Q: What is the target, and where does the binder sit?

A: It is an ACT domain-containing protein from Thermococci. The site is a face of beta strands, mixing hydrophobic side chains with glutamates, plus a short stretch of helix. All structures and binding outcomes here are computed predictions, not measurements.

Q: The target sequence is: MRHYEILRIKENGKIEIPLEWAYEVGLVKDAYFLVEIDTDLNEIHLERIALPGKELVEIELVVKDKPGVLAKITGTLGRHRINILFSEAEEMEQIGLGAIVAVVDVSQMDISKEELIAELQNIEEVMEVSLKEIE

The starting binder, a nanobody, is: QVQLVESGGGVVQPGRSLRLSCAASGFTLGFSIMGWYRQAPGKQRELVASILSNSVGKYYADSVKGRFTISRDNSKNTMYLQMNSLKPEDTAVYYCAKRDFSLRRKGSEVWGQGTQVTVSS

In silico complex, binder last:
Amino acid sequence: MRHYEILRIKENGKIEIPLEWAYEVGLVKDAYFLVEIDTDLNEIHLERIALPGKELVEIELVVKDKPGVLAKITGTLGRHRINILFSEAEEMEQIGLGAIVAVVDVSQMDISKEELIAELQNIEEVMEVSLKEIE
Amino acid sequence: QVQLVESGGGVVQPGRSLRLSCAASGFTLGFSIMGWYRQAPGKQRELVASILSNSVGKYYADSVKGRFTISRDNSKNTMYLQMNSLKPEDTAVYYCAKRDFSLRRKGSEVWGQGTQVTVSS
């Protein structure tokens, strides 16, 4: 169902969504939304990626740009009950590397963050791994 | 404001050494790849060396392998290029650059203003 509302911005960088619509899409305290800002089109896109109570982590990896490396990474995450909510990759073709950032739900993770880093680093194509908490 | 400032360029004779420094201000080095690039007159800018955040992953162009060493000191927000056994072909303006892969800064690039290296008799 689509709703339309014209909202006047009363304070720079702030928008107040009518509470009825906010509840319909889960725009509630402690939910997580991905915000995409396109400055060429003057658009802001919001998508809920997690309900309240989830524990989110950003995983940052530098990998060799080879077939199958993403499958090894996602396989490792899946074995440890880690759900991928969002990911982006960028290629550095001159040096044969790729950078991957992933936002993941670790609420059901069955190993420690330190053990996850170690398992990801054991993947041959993975050159660097770091984790960053999402507050 | 984010800035990169190169230093250490100069005029040297073939076979000598120089060490370039790239000081970063206005940010931490974080999840990024830093690199040294060079541009000789009439030529396209080329990647010389790159270094990962953990300082372990390093890349060198074939033309400088074995002669140049890249390093970074994250506590000082500084990247270095040790250039040994310099050749006239290494004459160029050398630039440092940072490409950020953090979610908030994905795809952003920051460039320094360049430092001249001249290798001549």

How are variants compared?

A: Each round edits the incumbent, the best binder so far, and only a variant that beats it carries its edits forward. Numbering is sequential along each chain, with no antibody scheme.

Q: The first round changes leucine 103 to isoleucine and lysine 106 to phenylalanine, in CDR3. Leu103 touches target Phe86 and Val101, with a backbone hydrogen bond to Glu58; Lys106 forms a salt bridge with target Glu88. True or false: these edits would favor binding.

A: True, by a large predicted margin, and this becomes the incumbent. Ile103 keeps Glu58 and Phe86, while Phe106 spreads over target Glu88 to Glu90 and Ala99 to Val101. Covering that surface may outweigh the lost salt bridge, though neither edit is isolated.

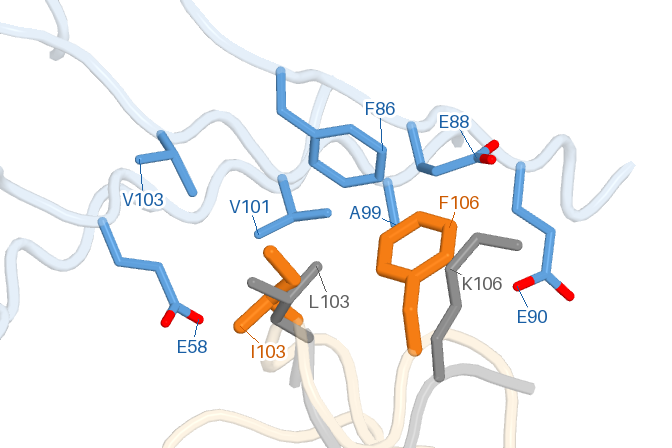
Leucine 103 to isoleucine and lysine 106 to phenylalanine near target Phe86, Glu88 and Val101, with old side chains gray, new ones orange and target residues blue. Only one of the repeated predictions is pictured each time, with dashes for its possible hydrogen bonds; only those that persist from model to model count as bonds in the text.

Q: Next come phenylalanine 31 to leucine in CDR1, asparagine 54 to glutamine in CDR2 and serine 102 to glycine in CDR3. Phe31 covers target Glu60 to Val62 and Glu128 to Ser130, Asn54 hydrogen-bonds to Glu128, and Ser102 only grazes the target. Does this variant retain less affinity?

A: No, predicted affinity is about the same, so the incumbent stays. Leu31 loses Val62 but gains a backbone hydrogen bond to Glu60, and Gln54 reaches the backbone of target Val129. Gains and losses may cancel.

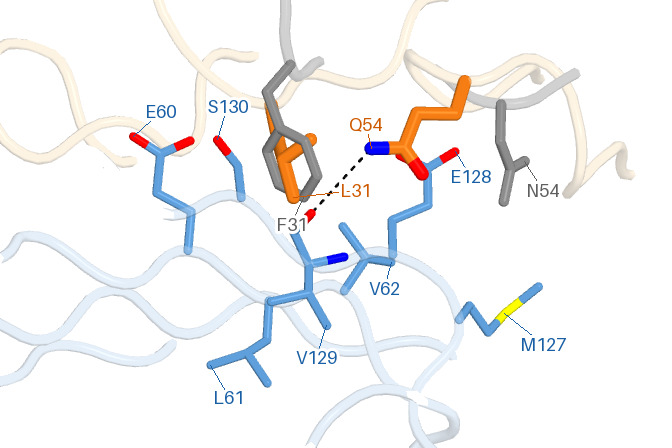
Phenylalanine 31 to leucine and asparagine 54 to glutamine, near target Glu60 and Glu128.

Q: Consider phenylalanine 31 to isoleucine, isoleucine 33 to leucine and arginine 99 to lysine. Phe31 sits as before, Ile33 in CDR1 touches target Val62 and Met92, and Arg99 in CDR3 touches Met92 and pairs with Glu90. What is the net effect?

A: A predicted gain in binding, giving a new incumbent. Ile31 keeps the ring's partners and adds a backbone hydrogen bond to target Glu60, Leu33 shifts to target Ile95, and Lys99 preserves the salt bridge. A smaller residue at 31 may let the backbone settle closer, but the credit cannot be divided.

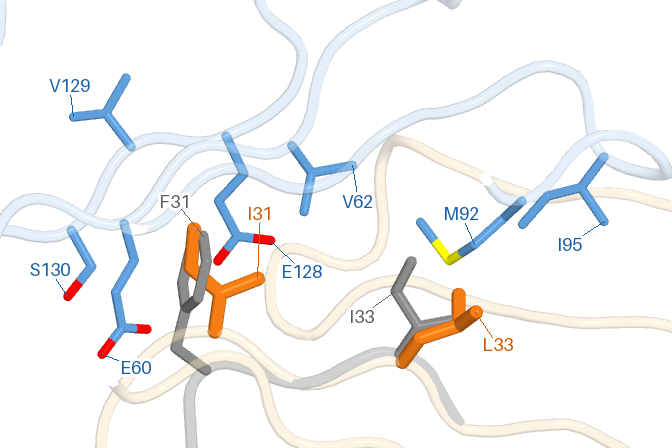
Phenylalanine 31 to isoleucine and isoleucine 33 to leucine, near target Glu60, Met92 and Ile95.

Q: Binder Leu29 rests against target Lys132, Leu52 against Val62, and Lys99 pairs with Glu90. Which way does affinity move with leucine 29 to alanine, leucine 52 to lysine and lysine 99 to histidine?

A: Sharply downward, in the prediction. No reliable pose emerges, so contacts cannot explain it. A charge beside hydrophobic Val62 could be costly, and mostly neutral histidine is a poor salt-bridge partner.

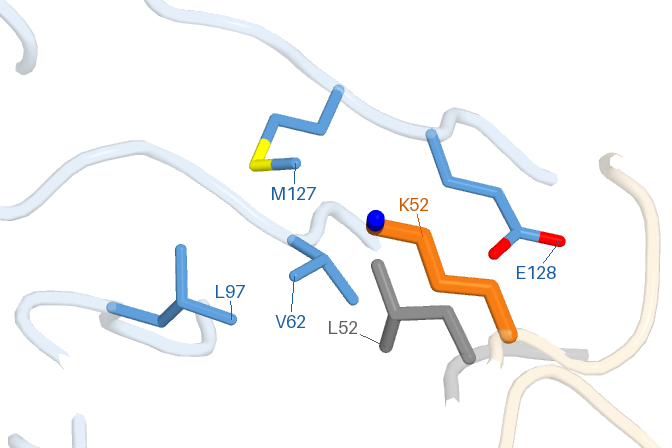
Leucine 52 to lysine, near target Val62, Leu97 and Met127.

Q: Take asparagine 54 to histidine, tyrosine 59 to threonine and phenylalanine 106 to histidine. Asn54 hydrogen-bonds to target Met127 and Glu128, Tyr59 in CDR2 leans on the target helix at Gln94 and Ile95, and Phe106 covers its strand patch. Would the binder hold more firmly?

A: No, it is predicted to hold far less firmly. Its placement is too uncertain to read contacts. Replacing two aromatic side chains with smaller, more polar ones plausibly sacrifices packing.

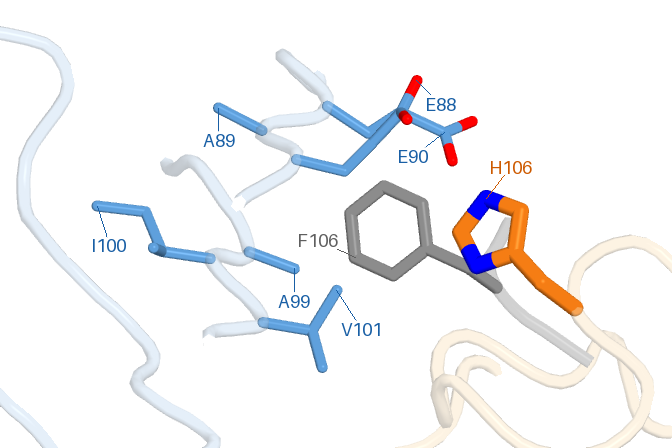
Phenylalanine 106 to histidine, near target Glu88, Ala99 and Val101.

Q: What about isoleucine 31 to arginine, tyrosine 59 to histidine and serine 102 to glutamine? Ile31 spans the target strands bearing Leu61 and Val129, Tyr59 meets the helix, and Ser102 skims target Glu58 and Glu60. Is that likely to strengthen binding?

A: No, it is expected to weaken it greatly, and no dependable structure results. One guess is that arginine is too long and polar for the space at 31, despite the nearby glutamates.

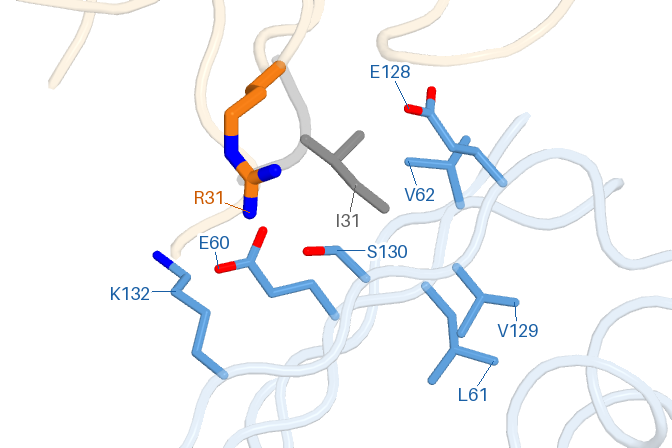
Isoleucine 31 to arginine, laid onto the earlier design's pose, near target Glu60, Val62 and Glu128.

Q: Now asparagine 54 to arginine, lysine 99 to tyrosine and phenylalanine 106 to methionine. The old residues engage target Met127 and Glu128, Glu90, and the patch around Ala99, respectively. True or false: this would favor binding.

A: False; it strongly disfavors predicted binding. Without a trustworthy pose the cause stays open, although tyrosine cannot supply the salt bridge and methionine lacks the flat face of a ring.

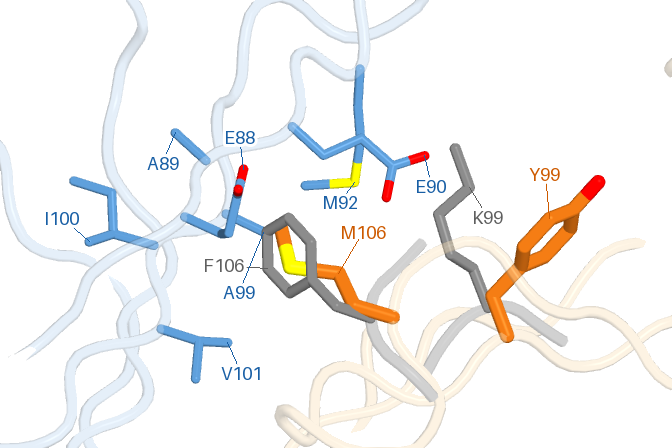
Lysine 99 to tyrosine and phenylalanine 106 to methionine, near target Glu90 and Ala99.

Q: In CDR2, Ser53 hydrogen-bonds to target Glu128 and Gly57 brushes Met127; in CDR3, Phe101 contacts target Val62, Met92 and Ala99. With serine 53 to asparagine, glycine 57 to alanine and phenylalanine 101 to valine, does the binder retain less affinity?

A: Yes, its predicted affinity is lower. Binder Asn53 still bonds to Glu128 and Ala57 adds little, but the new valine reaches only Ala99, and binder Asn54 loses its hydrogen bonds. Valine is probably too short to span this hydrophobic patch.

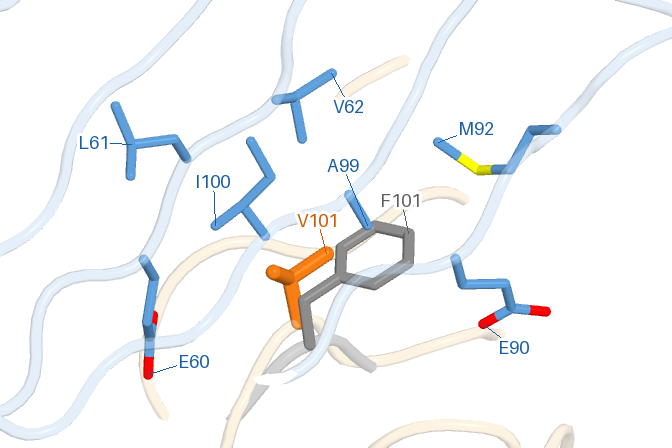
Phenylalanine 101 to valine, near target Val62, Met92 and Ala99.

Q: Asparagine 54 to glutamine and serine 102 to glycine return as a pair. Asn54 bonds to target Glu128 and the Met127 backbone, while Ser102 makes only glancing contact. What is the net effect?

A: A loss in predicted binding. Gln54 keeps Glu128 but drops the Met127 bond, and Gly102 remains peripheral. Glutamine's extra length may spoil the geometry, or glycine may loosen CDR3.

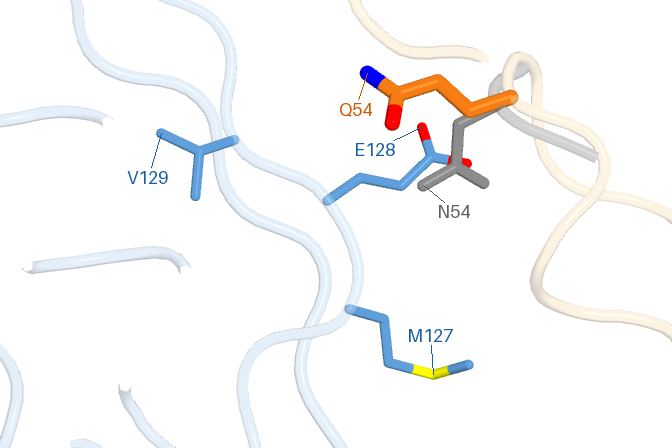
Asparagine 54 to glutamine, near target Met127, Glu128 and Val129.

Q: Within CDR1, take leucine 29 to aspartate, glycine 30 to serine and isoleucine 31 to leucine. Leu29 touches target Lys132, Gly30 hardly reaches Glu60 and Ser130, and Ile31 spans its two strands. Which way does affinity move?

A: Upward, as modelled, and this becomes the incumbent. Asp29 forms a salt bridge with Lys132, and Ser30 hydrogen-bonds to it too. Leu31 keeps the backbone bond to target Glu60 but loses Val62. Polar partners probably suit the lysine's charged tip better than leucine does, though the edits are not separated.

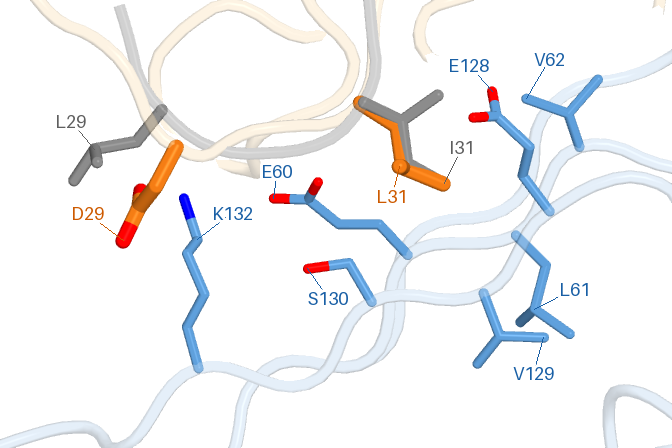
Leucine 29 to aspartate and isoleucine 31 to leucine, near target Glu60 and Lys132.

Q: Binder Tyr59 now rests on target Ile95, and Ser102 lies at the fringe of Glu58 and Glu60. With tyrosine 59 to serine and serine 102 to tyrosine, would the binder hold more firmly?

A: No, far less firmly, by prediction. Ser59 still touches Ile95 and Tyr102 scarcely engages the target, so the contacts do not explain a drop this large.

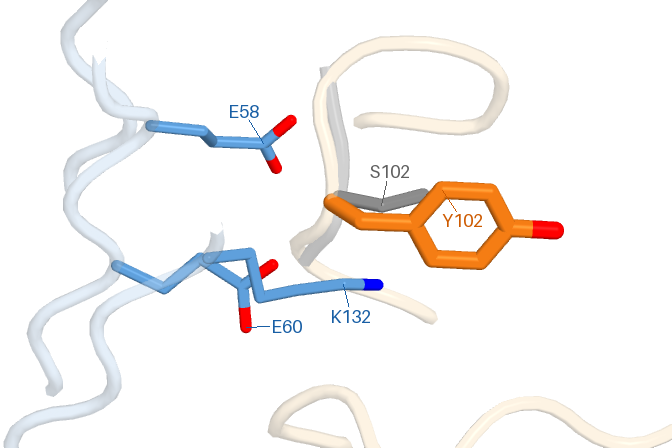
Serine 102 to tyrosine, near target Glu58, Glu60 and Lys132.

Q: Next are leucine 31 to tyrosine and leucine 33 to phenylalanine. Leu31 lies against target Glu60, Leu61 and Glu128 to Ser130, and Leu33 against Ile95. Is this likely to strengthen binding?

A: No, computed binding is much weaker. Phe33 adds target Met92, but Tyr31 keeps only Ser130 and loses the backbone bond to Glu60, while binder Ser30 releases Lys132. The bulky tyrosine seems to displace CDR1.

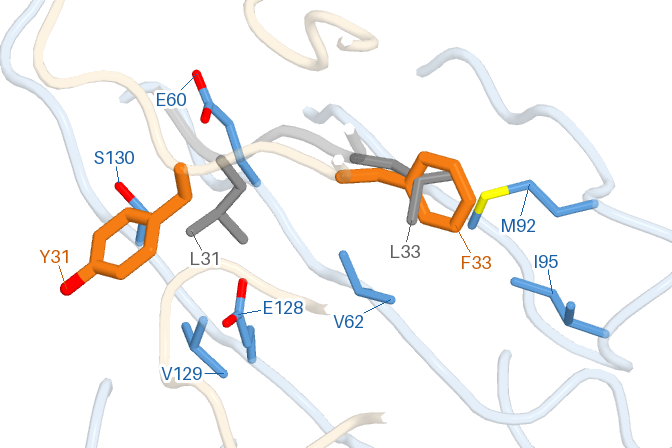
Leucine 31 to tyrosine and leucine 33 to phenylalanine, near target Met92, Ile95 and Ser130.

Q: Suppose leucine 31 to tyrosine comes with tyrosine 59 to phenylalanine instead. Leu31 has those same partners, and Tyr59 touches target Ile95. True or false: this would favor binding.

A: False; predicted binding falls steeply. Phe59 adds target Leu97 and Met127, yet the CDR1 hydrogen bonds to Glu60 and Lys132 vanish again. The repetition points toward Tyr31, although it is not tested alone.

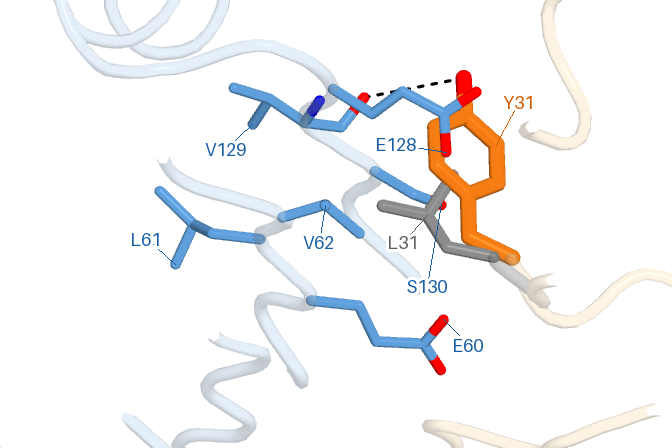
Leucine 31 to tyrosine, near target Glu60, Glu128 and Ser130.

Q: Binder Asn54 bonds to target Met127 and Glu128, and Lys99 pairs with Glu90. Does a variant with asparagine 54 to lysine and lysine 99 to leucine retain less affinity?

A: Yes, it is predicted to retain less. Lys54 bonds to the backbone of target Val129 instead of Met127, forming no salt bridge with Glu128. Leu99 touches target Met92, which may not repay the lost charge pair.

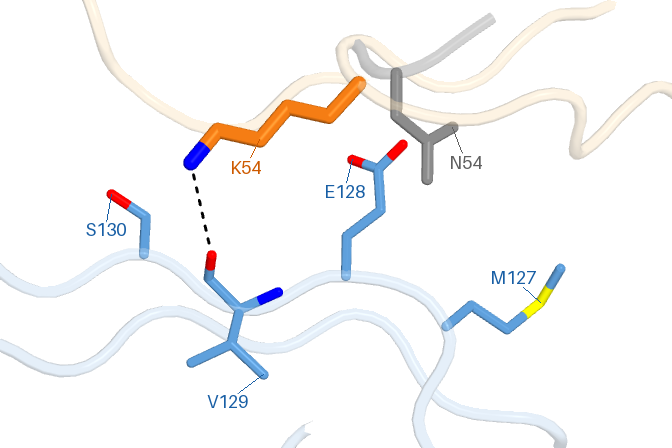
Asparagine 54 to lysine, near target Met127, Glu128 and Val129.

Q: What is the net effect of lysine 99 to asparagine and phenylalanine 101 to leucine, where Lys99 holds target Glu90 and Phe101 covers Val62, Met92 and Ala99?

A: A loss in modelled binding. Asn99 finds no stable partner, and Leu101 keeps Ala99 but exchanges Val62 and Met92 for target Glu60. Both the missing charge and the reduced hydrophobic cover could contribute.

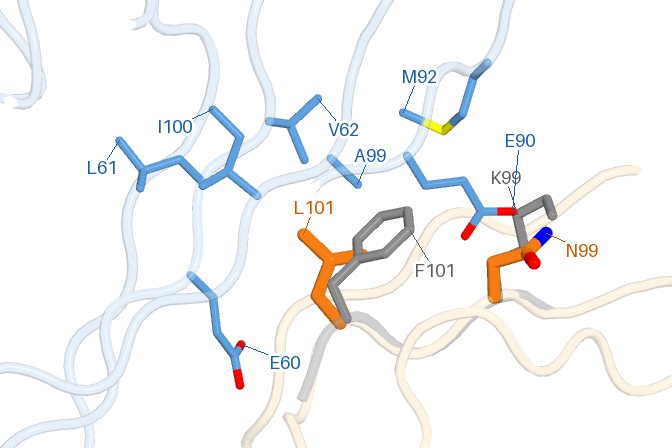
Lysine 99 to asparagine and phenylalanine 101 to leucine, near target Val62, Glu90 and Met92.

Q: Consider leucine 31 to lysine, serine 53 to asparagine and serine 102 to glutamine. Leu31 bridges its two strands, Ser53 has a backbone hydrogen bond to target Glu128, and Ser102 is marginal. Which way does affinity move?

A: Far downward, the prediction says. Lys31 gains a salt bridge with target Glu60 and a hydrogen bond to Ser130, but loses its backbone bond and most of its packing. Binder Asp29 and Ser30 both release Lys132, while Asn53 still bonds to Glu128. The new charge pair apparently cannot compensate for an unseated loop.

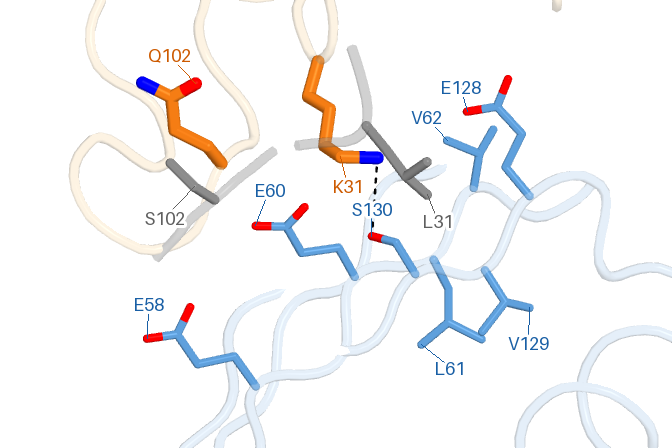
Leucine 31 to lysine and serine 102 to glutamine, near target Glu58, Glu60 and Ser130.

Q: Take leucine 31 to tryptophan, serine 102 to glycine and isoleucine 103 to leucine. Leu31 and Ser102 sit as before, and Ile103 contacts target Glu58 and Phe86. Would the binder hold more firmly?

A: No, its predicted hold is much weaker. Leu103 keeps both partners and adds target Val101, but Trp31 makes no lasting contact. Tryptophan is probably too large for that space.

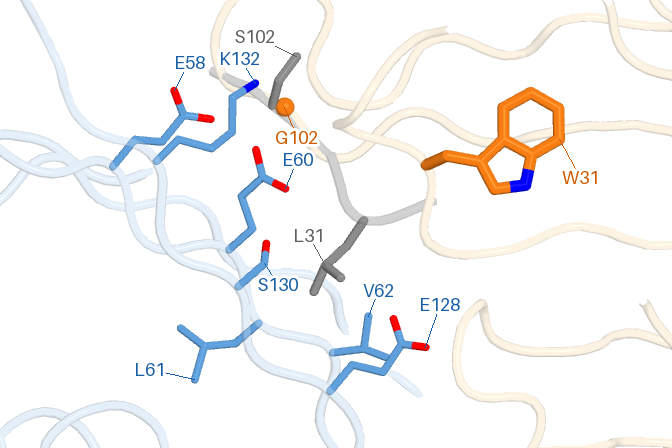
Leucine 31 to tryptophan and serine 102 to glycine, near target Glu60, Leu61 and Ser130.

Q: Which design comes out best overall?

A: The one combining the edits of rounds one, three and ten, which is predicted to bind far better than the start, with a confidently modelled interface.

Its sequence is: QVQLVESGGGVVQPGRSLRLSCAASGFTDSLSLMGWYRQAPGKQRELVASILSNSVGKYYADSVKGRFTISRDNSKNTMYLQMNSLKPEDTAVYYCAKKDFSIRRFGSEVWGQGTQVTVSS

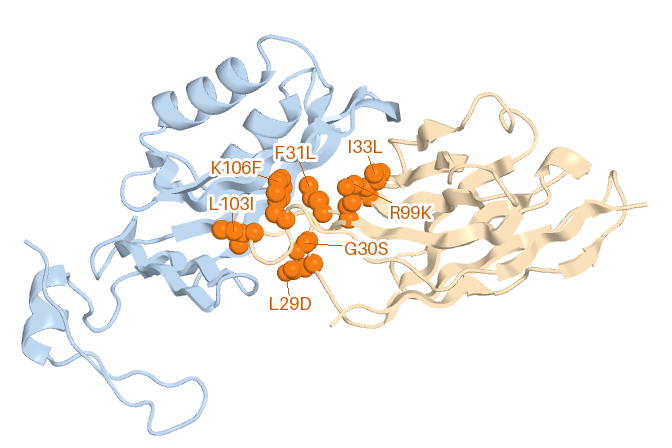
The whole final complex, with the target pale blue, the binder pale orange and side chains that differ from the start as orange spheres.

Q: So what does this target want from a binder?

A: The predictions favor close-fitting hydrophobic cover of the strands, flanked by matched polar partners. Because edits come in groups, each preference is an inference.

On the binder, that means phenylalanine at 101 and 106, and a medium aliphatic residue, leucine or isoleucine, at 31, whose backbone bonds to target Glu60. Binder Leu52 and Ile103 extend the cover, while Leu33, Tyr59 and framework Leu47 meet the helix. The favored polar partners are Asp29 and Ser30 for target Lys132, a positive charge at 99 for target Glu90, and Asn54 for target Met127 and Glu128.

The predictions disfavor variants that put tyrosine, tryptophan or a long positive side chain at 31, place lysine at 52, give up the phenyl ring at 101 or 106, shrink 59, or remove the charge at 99. Although the site is rich in glutamates, they do not favor adding positive charge at the expense of packing.